The target was a bacterial protein of the PqqD family, possibly represented here by a single domain. Its binding site spanned several β-strands and the helices beside them, offering a mixture of hydrophobic and polar side chains. The starting design was a 74-residue minibinder. No structure or binding effect described here was measured; all were computed.

Target sequence: MVEATDPEKVQLCSRLRHRTVGDEGVLVHLQNGRVLVVNEVANYCVQALDRQPMTVAELADLVAREFAVEAAQARVDVTAFLEQMRAEQAIESVADANDVRS

Starting binder sequence: SRILEKLEKEIKKLEELQKKSPSDFIKEEIEAVRNFYNKIKKAKDDPNSYLLFPVKEPLPEKGVFPKWLKKLFQ

Here is the predicted structure of the unmutated complex.
Amino acid sequence: MVEATDPEKVQLCSRLRHRTVGDEGVLVHLQNGRVLVVNEVANYCVQALDRQPMTVAELADLVAREFAVEAAQARVDVTAFLEQMRAEQAIESVADANDVRS
Amino acid sequence: SRILEKLEKEIKKLEELQKKSPSDFIKEEIEAVRNFYNKIKKAKDDPNSYLLFPVKEPLPEKGVFPKWLKKLFQ
């Protein structure tokens, strides 16, 4: 089967609002009314995604630098975080968001 | 955790209100805030530290966020 050779960029869903409280984050999904609380590292990722779409690798690199953790560990943690965000409909792939071209 | 601190303060405020003017509404709010607090505390005890902890319940009435939750968001 075809293997993806270029990781997809993800972005925050447009109806997701977020606020930093201390070092942590509170996210509100205006479409489904769900509230998420994220830790310091996850909130840093949310802030990064608020600035621009990013791949797992790009986010993991930022996390490793900001929190001085090993790159492999950052990759595992960011991947798990993004899977949870996707399950909560809080992020989307940029390709999916561009389905409707105008 | 600033979020846990804010929730603790809200619980104490609501408990004082319940002592002065007992009501089922305040009683339900206390339970809701404690449940949210406990979900966050359990998530923070997880060694992965990246976990999201969604509040699963929909807004209690007409899609309006409870006042205590708005305080965190604002």

The first step introduced I40V/P54I/F73L into the binder. I40 had touched target V37, P54 had rested on L36, and F73 had covered R17, H18, R19, V26 and V28. The variant had higher predicted affinity than the starting design and became the incumbent, the design on which further mutations were made. V40 kept its contact and L73 retained only R19 and V26, while I54 reached beyond L36 to target F81, Q84 and M85. Isoleucine suits a strand better than proline and may have helped, but the three effects could not be separated.

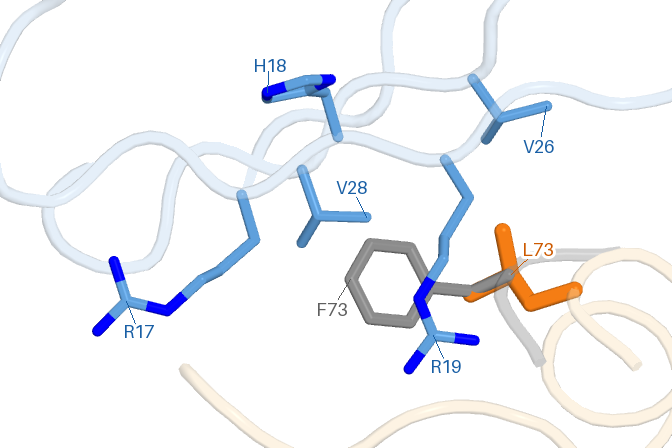
Close-up of F73L, with the old side chain in gray, the new one in orange and target R17, H18, R19, V26 and V28 in blue. Here and below, any dashes link polar atoms that lie close in one sampled model; a bond that most other predictions lack is treated as absent in the text.

L72V shortened a binder side chain that lay against target V26. The modelled grip was no tighter or looser than before, and the incumbent stood. Valine merely grazed target V21, suggesting that the V26 contact contributed little.

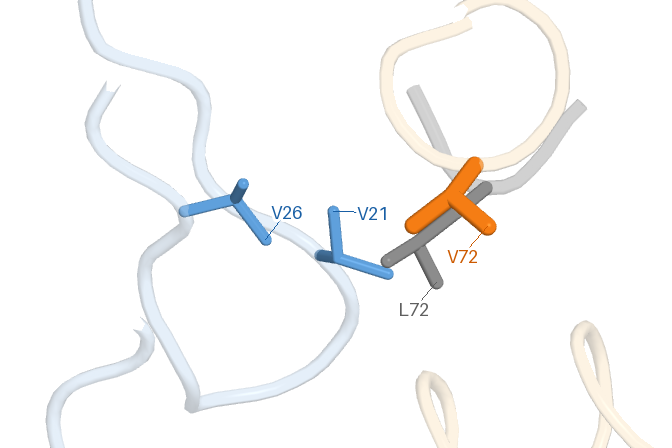
L72V with target V21 and V26.

K44V/L72E/L73F altered the binder's salt bridge to target E24, along with L72 on V26 and L73 on R19 and V26. The prediction left affinity lower, and the set was dropped. The salt bridge disappeared, E72 hardly reached target R19, and F73 kept V26 while forming a backbone hydrogen bond to R19. Losing a charge pair and placing a carboxylate near a hydrophobic surface were both plausible costs.

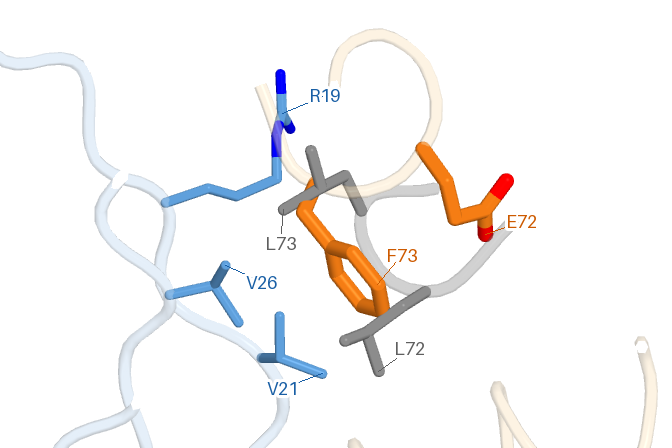
L73F and L72E with target R19, V21 and V26.

E57L changed a binder strand residue whose backbone paired with target V35. The model expected binding to hold, and the mutation was not kept. Leucine only brushed target G33 and V35, and backbone pairing with V35 and V37 was lost. The contacts did not explain why this was tolerated.

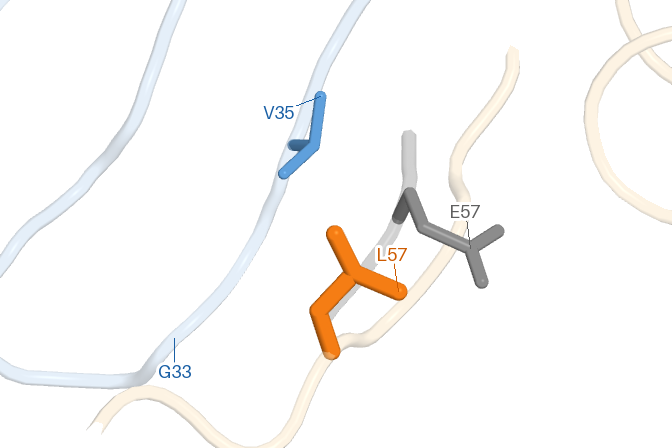
E57L with target G33 and V35, the old binder laid onto the new pose.

F53H/E57R/F65H replaced the same glutamate and two phenylalanines, F53 on target V37 and N39 and F65 on target V28 and L30. Predicted engagement of the target waned, so the incumbent remained. Both histidines made only marginal contact, R57 made no steady one, and binder L59 lost its backbone bond to target G33. Polar rings probably suited these largely hydrophobic patches poorly.

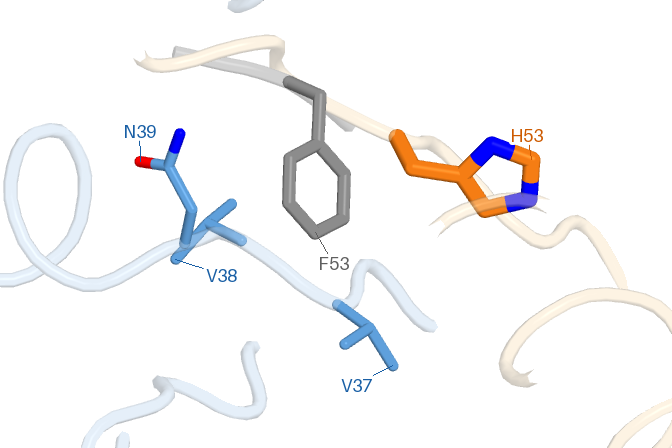
F53H with target V37, V38 and N39.

L52H changed a binder loop residue that sat against target V41, A42, D77 and F81. The variant had similar computed affinity and was set aside. Histidine retained D77 and F81, so leucine's additional contacts seemed to offer little net advantage.

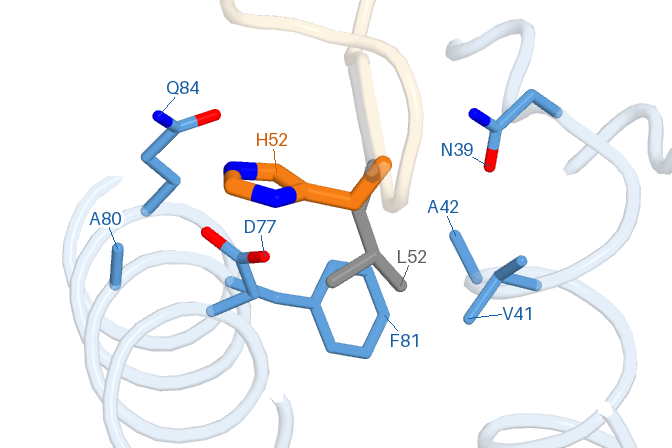
L52H with target N39, V41, A42, D77, F81 and neighbouring residues.

Y50W/F53M/L73P involved binder Y50, in faint contact with target Q73 and D77, F53 on V37 and N39, and L73 on R19 and V26. The predicted grip was looser, and the variant was discarded. It could not be placed on the target with confidence, leaving no contacts to interpret. Proline may have disturbed the binder's third helix, although the other mutations could also have been responsible.

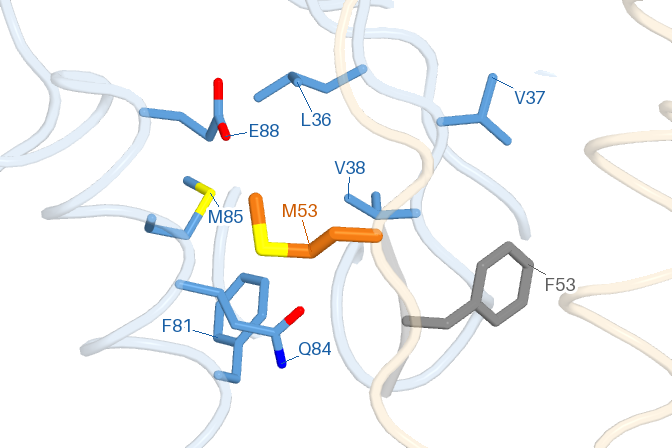
F53M with target L36, V37, V38, F81, Q84, M85 and E88, the variant laid onto the earlier design's pose.

Y50F removed the hydroxyl from the tyrosine skirting target Q73 and D77. This appeared to leave predicted affinity where it was, and tyrosine stayed. Phenylalanine just reached target N39 and D77, implying that the hydroxyl did little in this pose.

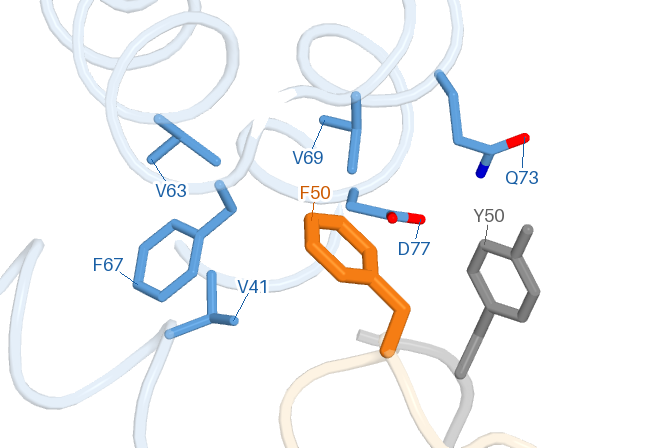
Y50F with target V41, V63, F67, V69, Q73 and D77.

Y50G removed that lightly engaged side chain altogether. The model expected binding to hold, and the incumbent was unchanged. Glycine made no steady contact, but binder L51 gained target V69 and the F53 backbone bonded to target N39. The ring thus seemed dispensable at this stage.

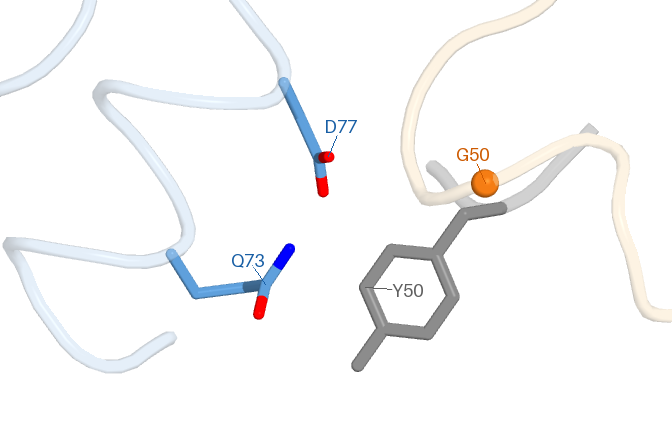
Y50G with target Q73 and D77.

L52G removed the binder side chain resting on target V41, A42, D77 and F81. Computed engagement intensified, and the variant became the incumbent. The G52 backbone hydrogen-bonded to target N39, as did that of binder S49, and binder Y50 gained target V41 and V69. Binder L51 now occupied the pocket of V41, A42, D77, V78 and F81, while F53 lay on L36, V38, F81, Q84 and M85. Glycine probably allowed a close backbone approach that neither leucine nor histidine permitted, seating both neighbours against the target.

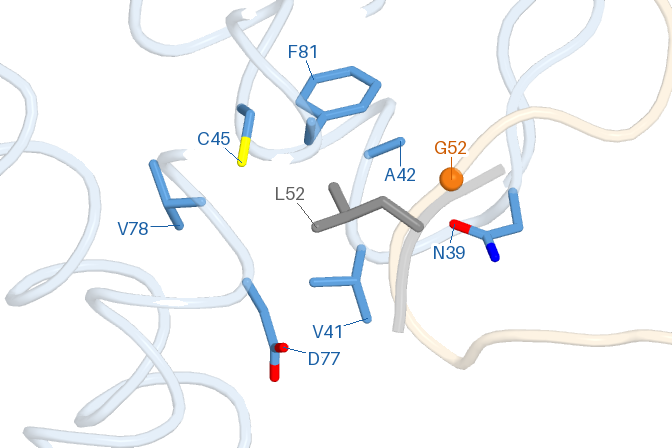
L52G with target N39, V41, A42, C45, D77, V78 and F81.

R2K/N48L/L51I combined mutations at binder R2, on target V21 and G22, at N48, which had no steady contact, and at the pocket residue L51. The variant had far lower predicted affinity and was rejected. K2 kept both contacts, L48 made none, and I51 lost only target V78. These small differences did not account for so large a fall.

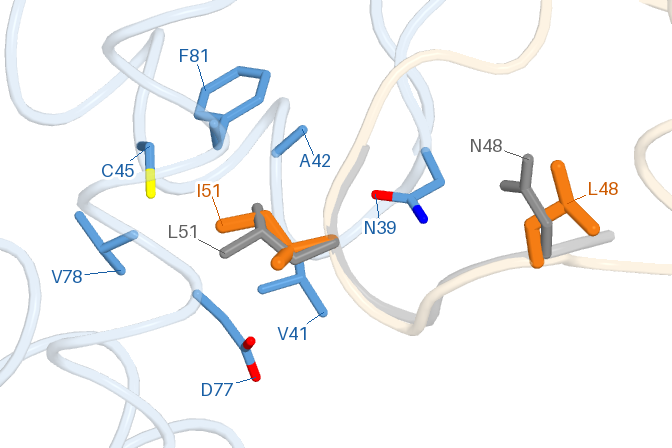
L51I and N48L with target N39, V41, A42, C45, D77, V78 and F81.

L51I/P66L/K70L joined the same pocket mutation to two in the binder's third helix, where neither P66 nor K70 steadily touched the target. The modelled grip was far tighter, making this the incumbent. I51 contacted the whole pocket, including V78, while L66 stayed clear of the target and L70 grazed L30. Binder K56 gained a hydrogen bond to target Q84, and L59 gained V28 and R34 as F65 lost V28 and L30. Since L51I had appeared in both a large loss and a large gain, it could not be credited alone; the helix mutations may have rearranged the nearby packing.

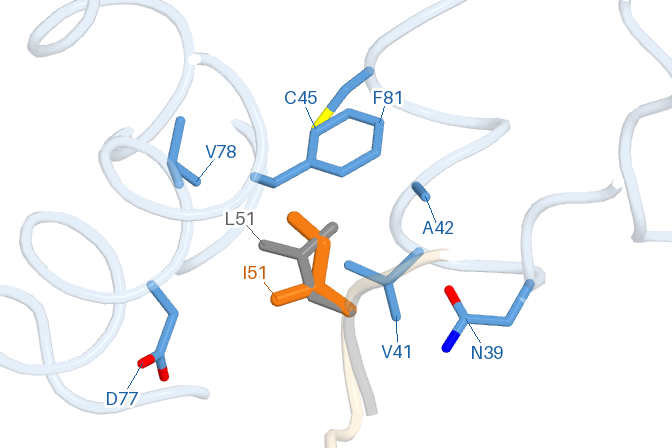
L51I with target N39, V41, A42, C45, D77, V78 and F81.

K44S/I51L/L59D changed the salt bridge to target E24, the pocket residue, and binder L59, which covered target V28, G33, R34 and V35 and paired with the G33 backbone. The prediction left affinity far lower, and none was retained. S44 and D59 had no steady contacts, and L51 left the pocket for target L36. Leucine had fitted that pocket earlier, so the lost salt bridge and the charge at position 59 were likelier causes.

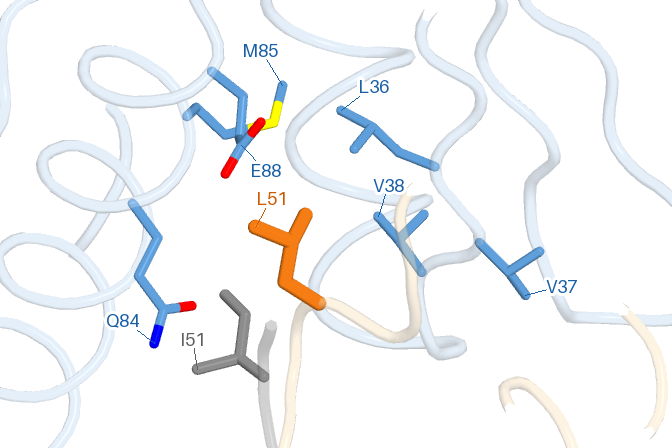
I51L with target L36, V37, V38, Q84, M85 and E88, the old binder laid onto the new pose.

K67R exchanged basic residues at a binder helix position without steady target contact. The model expected binding to hold, and lysine was kept. Arginine also stayed off the interface, consistent with a neutral exchange.

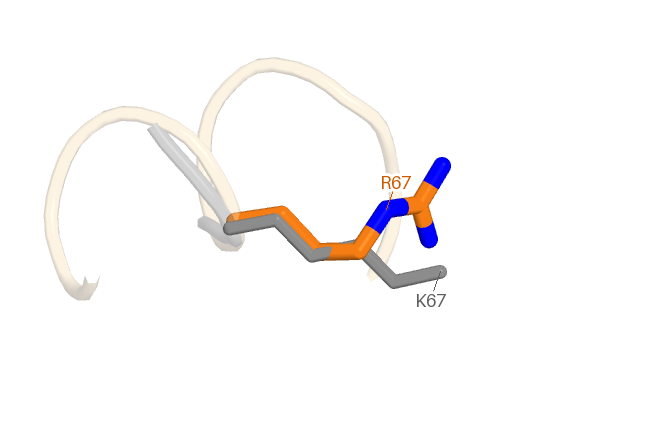
K67R, with no target residue close enough to be drawn.

G52E/F53Y/K56I altered the glycine bonded to target N39, the phenylalanine spanning L36, V38, F81, Q84 and M85, and the lysine touching L36 and Q84. Predicted engagement waned sharply, and the incumbent stood. E52 kept one backbone bond to N39, Y53 retained only Q84, and I56 touched L36 and E88 without the Q84 hydrogen bond. Binder S49 also released N39, suggesting that the loop had been unseated.

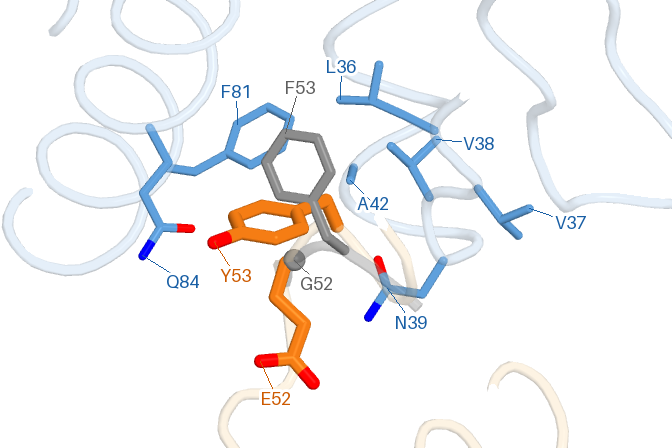
F53Y and G52E with target L36, V37, V38, N39, A42, F81 and Q84.

N48L was then tested alone, at a binder position that still lacked steady contact. The variant had similar computed affinity and was not adopted. Leucine likewise stayed off the target, making it a less likely cause of the earlier R2K/N48L/L51I loss, although the background had since changed.

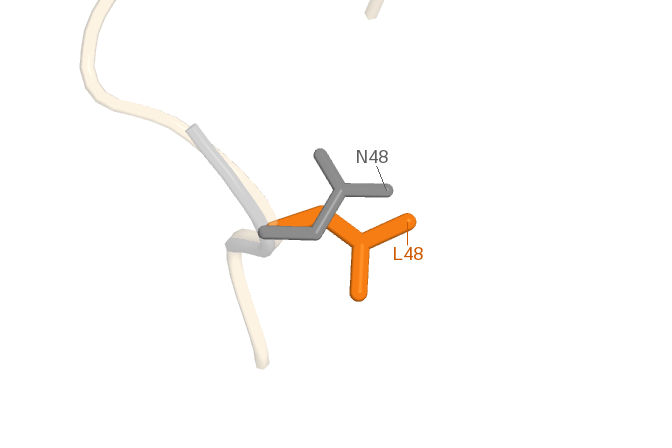
N48L, with no target residue close enough to be drawn.

G52Q/F53Y/L73F changed binder G52 on target N39, F53 on the patch around F81, and L73, by now on R17, H18, R19, V26 and V28. The predicted grip was far looser, and the set was discarded. Q52 lost the N39 bonds, Y53 gave up F81 while gaining E88 and a hydrogen bond to the Q84 backbone, and F73 lost V26. A new salt bridge from binder K56 to target E88 evidently did not compensate. As with G52E/F53Y/K56I, crowding at position 52 could not be distinguished from an unsuitable hydroxyl at 53.

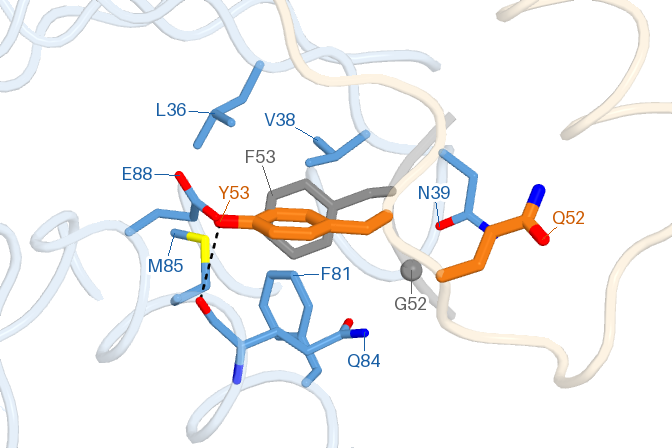
F53Y and G52Q with target L36, V38, N39, F81, Q84, M85 and E88.

R2A/L59A/L69F involved binder R2 on target V21 and G22, L59 on V28 and G33 to V35, and L69, which only skimmed V35. The prediction left affinity far lower, and the variant was rejected. A2 kept V21 and F69 settled against V35, but A59 lost all steady contact. Together with the L59D variant, this pointed to a need for hydrophobic bulk at position 59, though neither step isolated it.

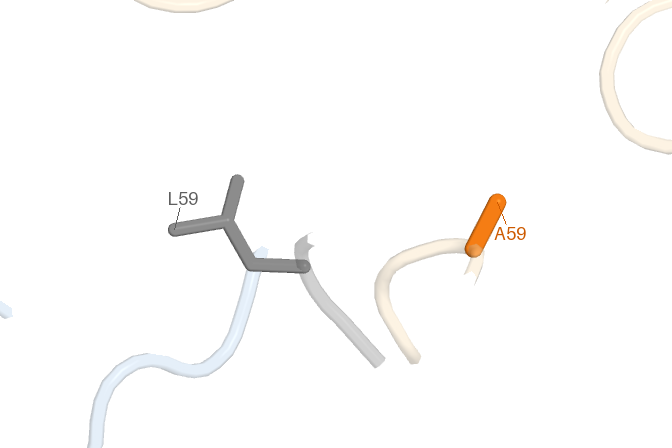
L59A, the old binder laid onto the new pose, with no target residue close enough to be drawn.

The best design overall was therefore I40V/L51I/L52G/P54I/P66L/K70L/F73L, which had a confidently modelled interface and was predicted to bind far better than the starting design.

Final binder sequence: SRILEKLEKEIKKLEELQKKSPSDFIKEEIEAVRNFYNKVKKAKDDPNSYIGFIVKEPLPEKGVFLKWLLKLLQ

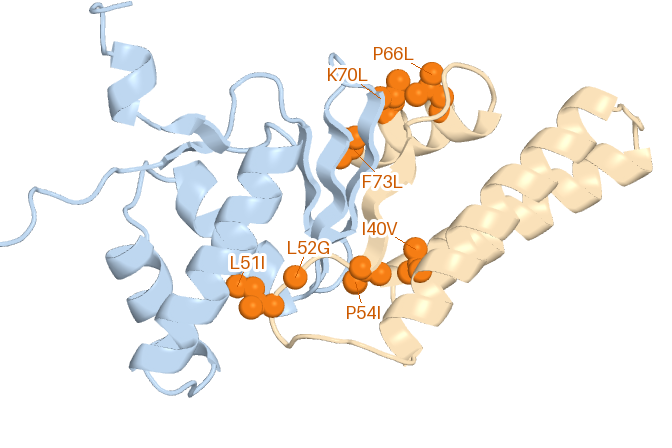
The whole final complex, with the target in pale blue, the binder in pale orange and the side chains that differ from the start as orange spheres.

The predictions favored a binder whose backbone ran along the target's G33 to N39 segment, pairing through binder positions 52, 54, 55, 57 and 59. Glycine at 52 was the only improvement isolated by a single mutation. Beside it, the best design placed an aliphatic residue at 51 in the pocket of target V41, A42, V78 and F81, and phenylalanine at 53 against L36, V38, F81 and M85. It also kept isoleucine at 54, leucine at 59 on target V28 and V35, leucine at 73 near R19 and V26, and lysine at 44 opposite E24, while its first helix covered V21. Leucines at 66 and 70 accompanied a large predicted gain despite little direct contact.

Binder positions 48, 50, 57, 67 and 72 tolerated the single mutations tried. The predictions disfavored variants with a long polar side chain at 52, a replacement for F53, a small or charged residue at 59, no lysine at 44 or proline at 73, although each of these features was seen only alongside other mutations.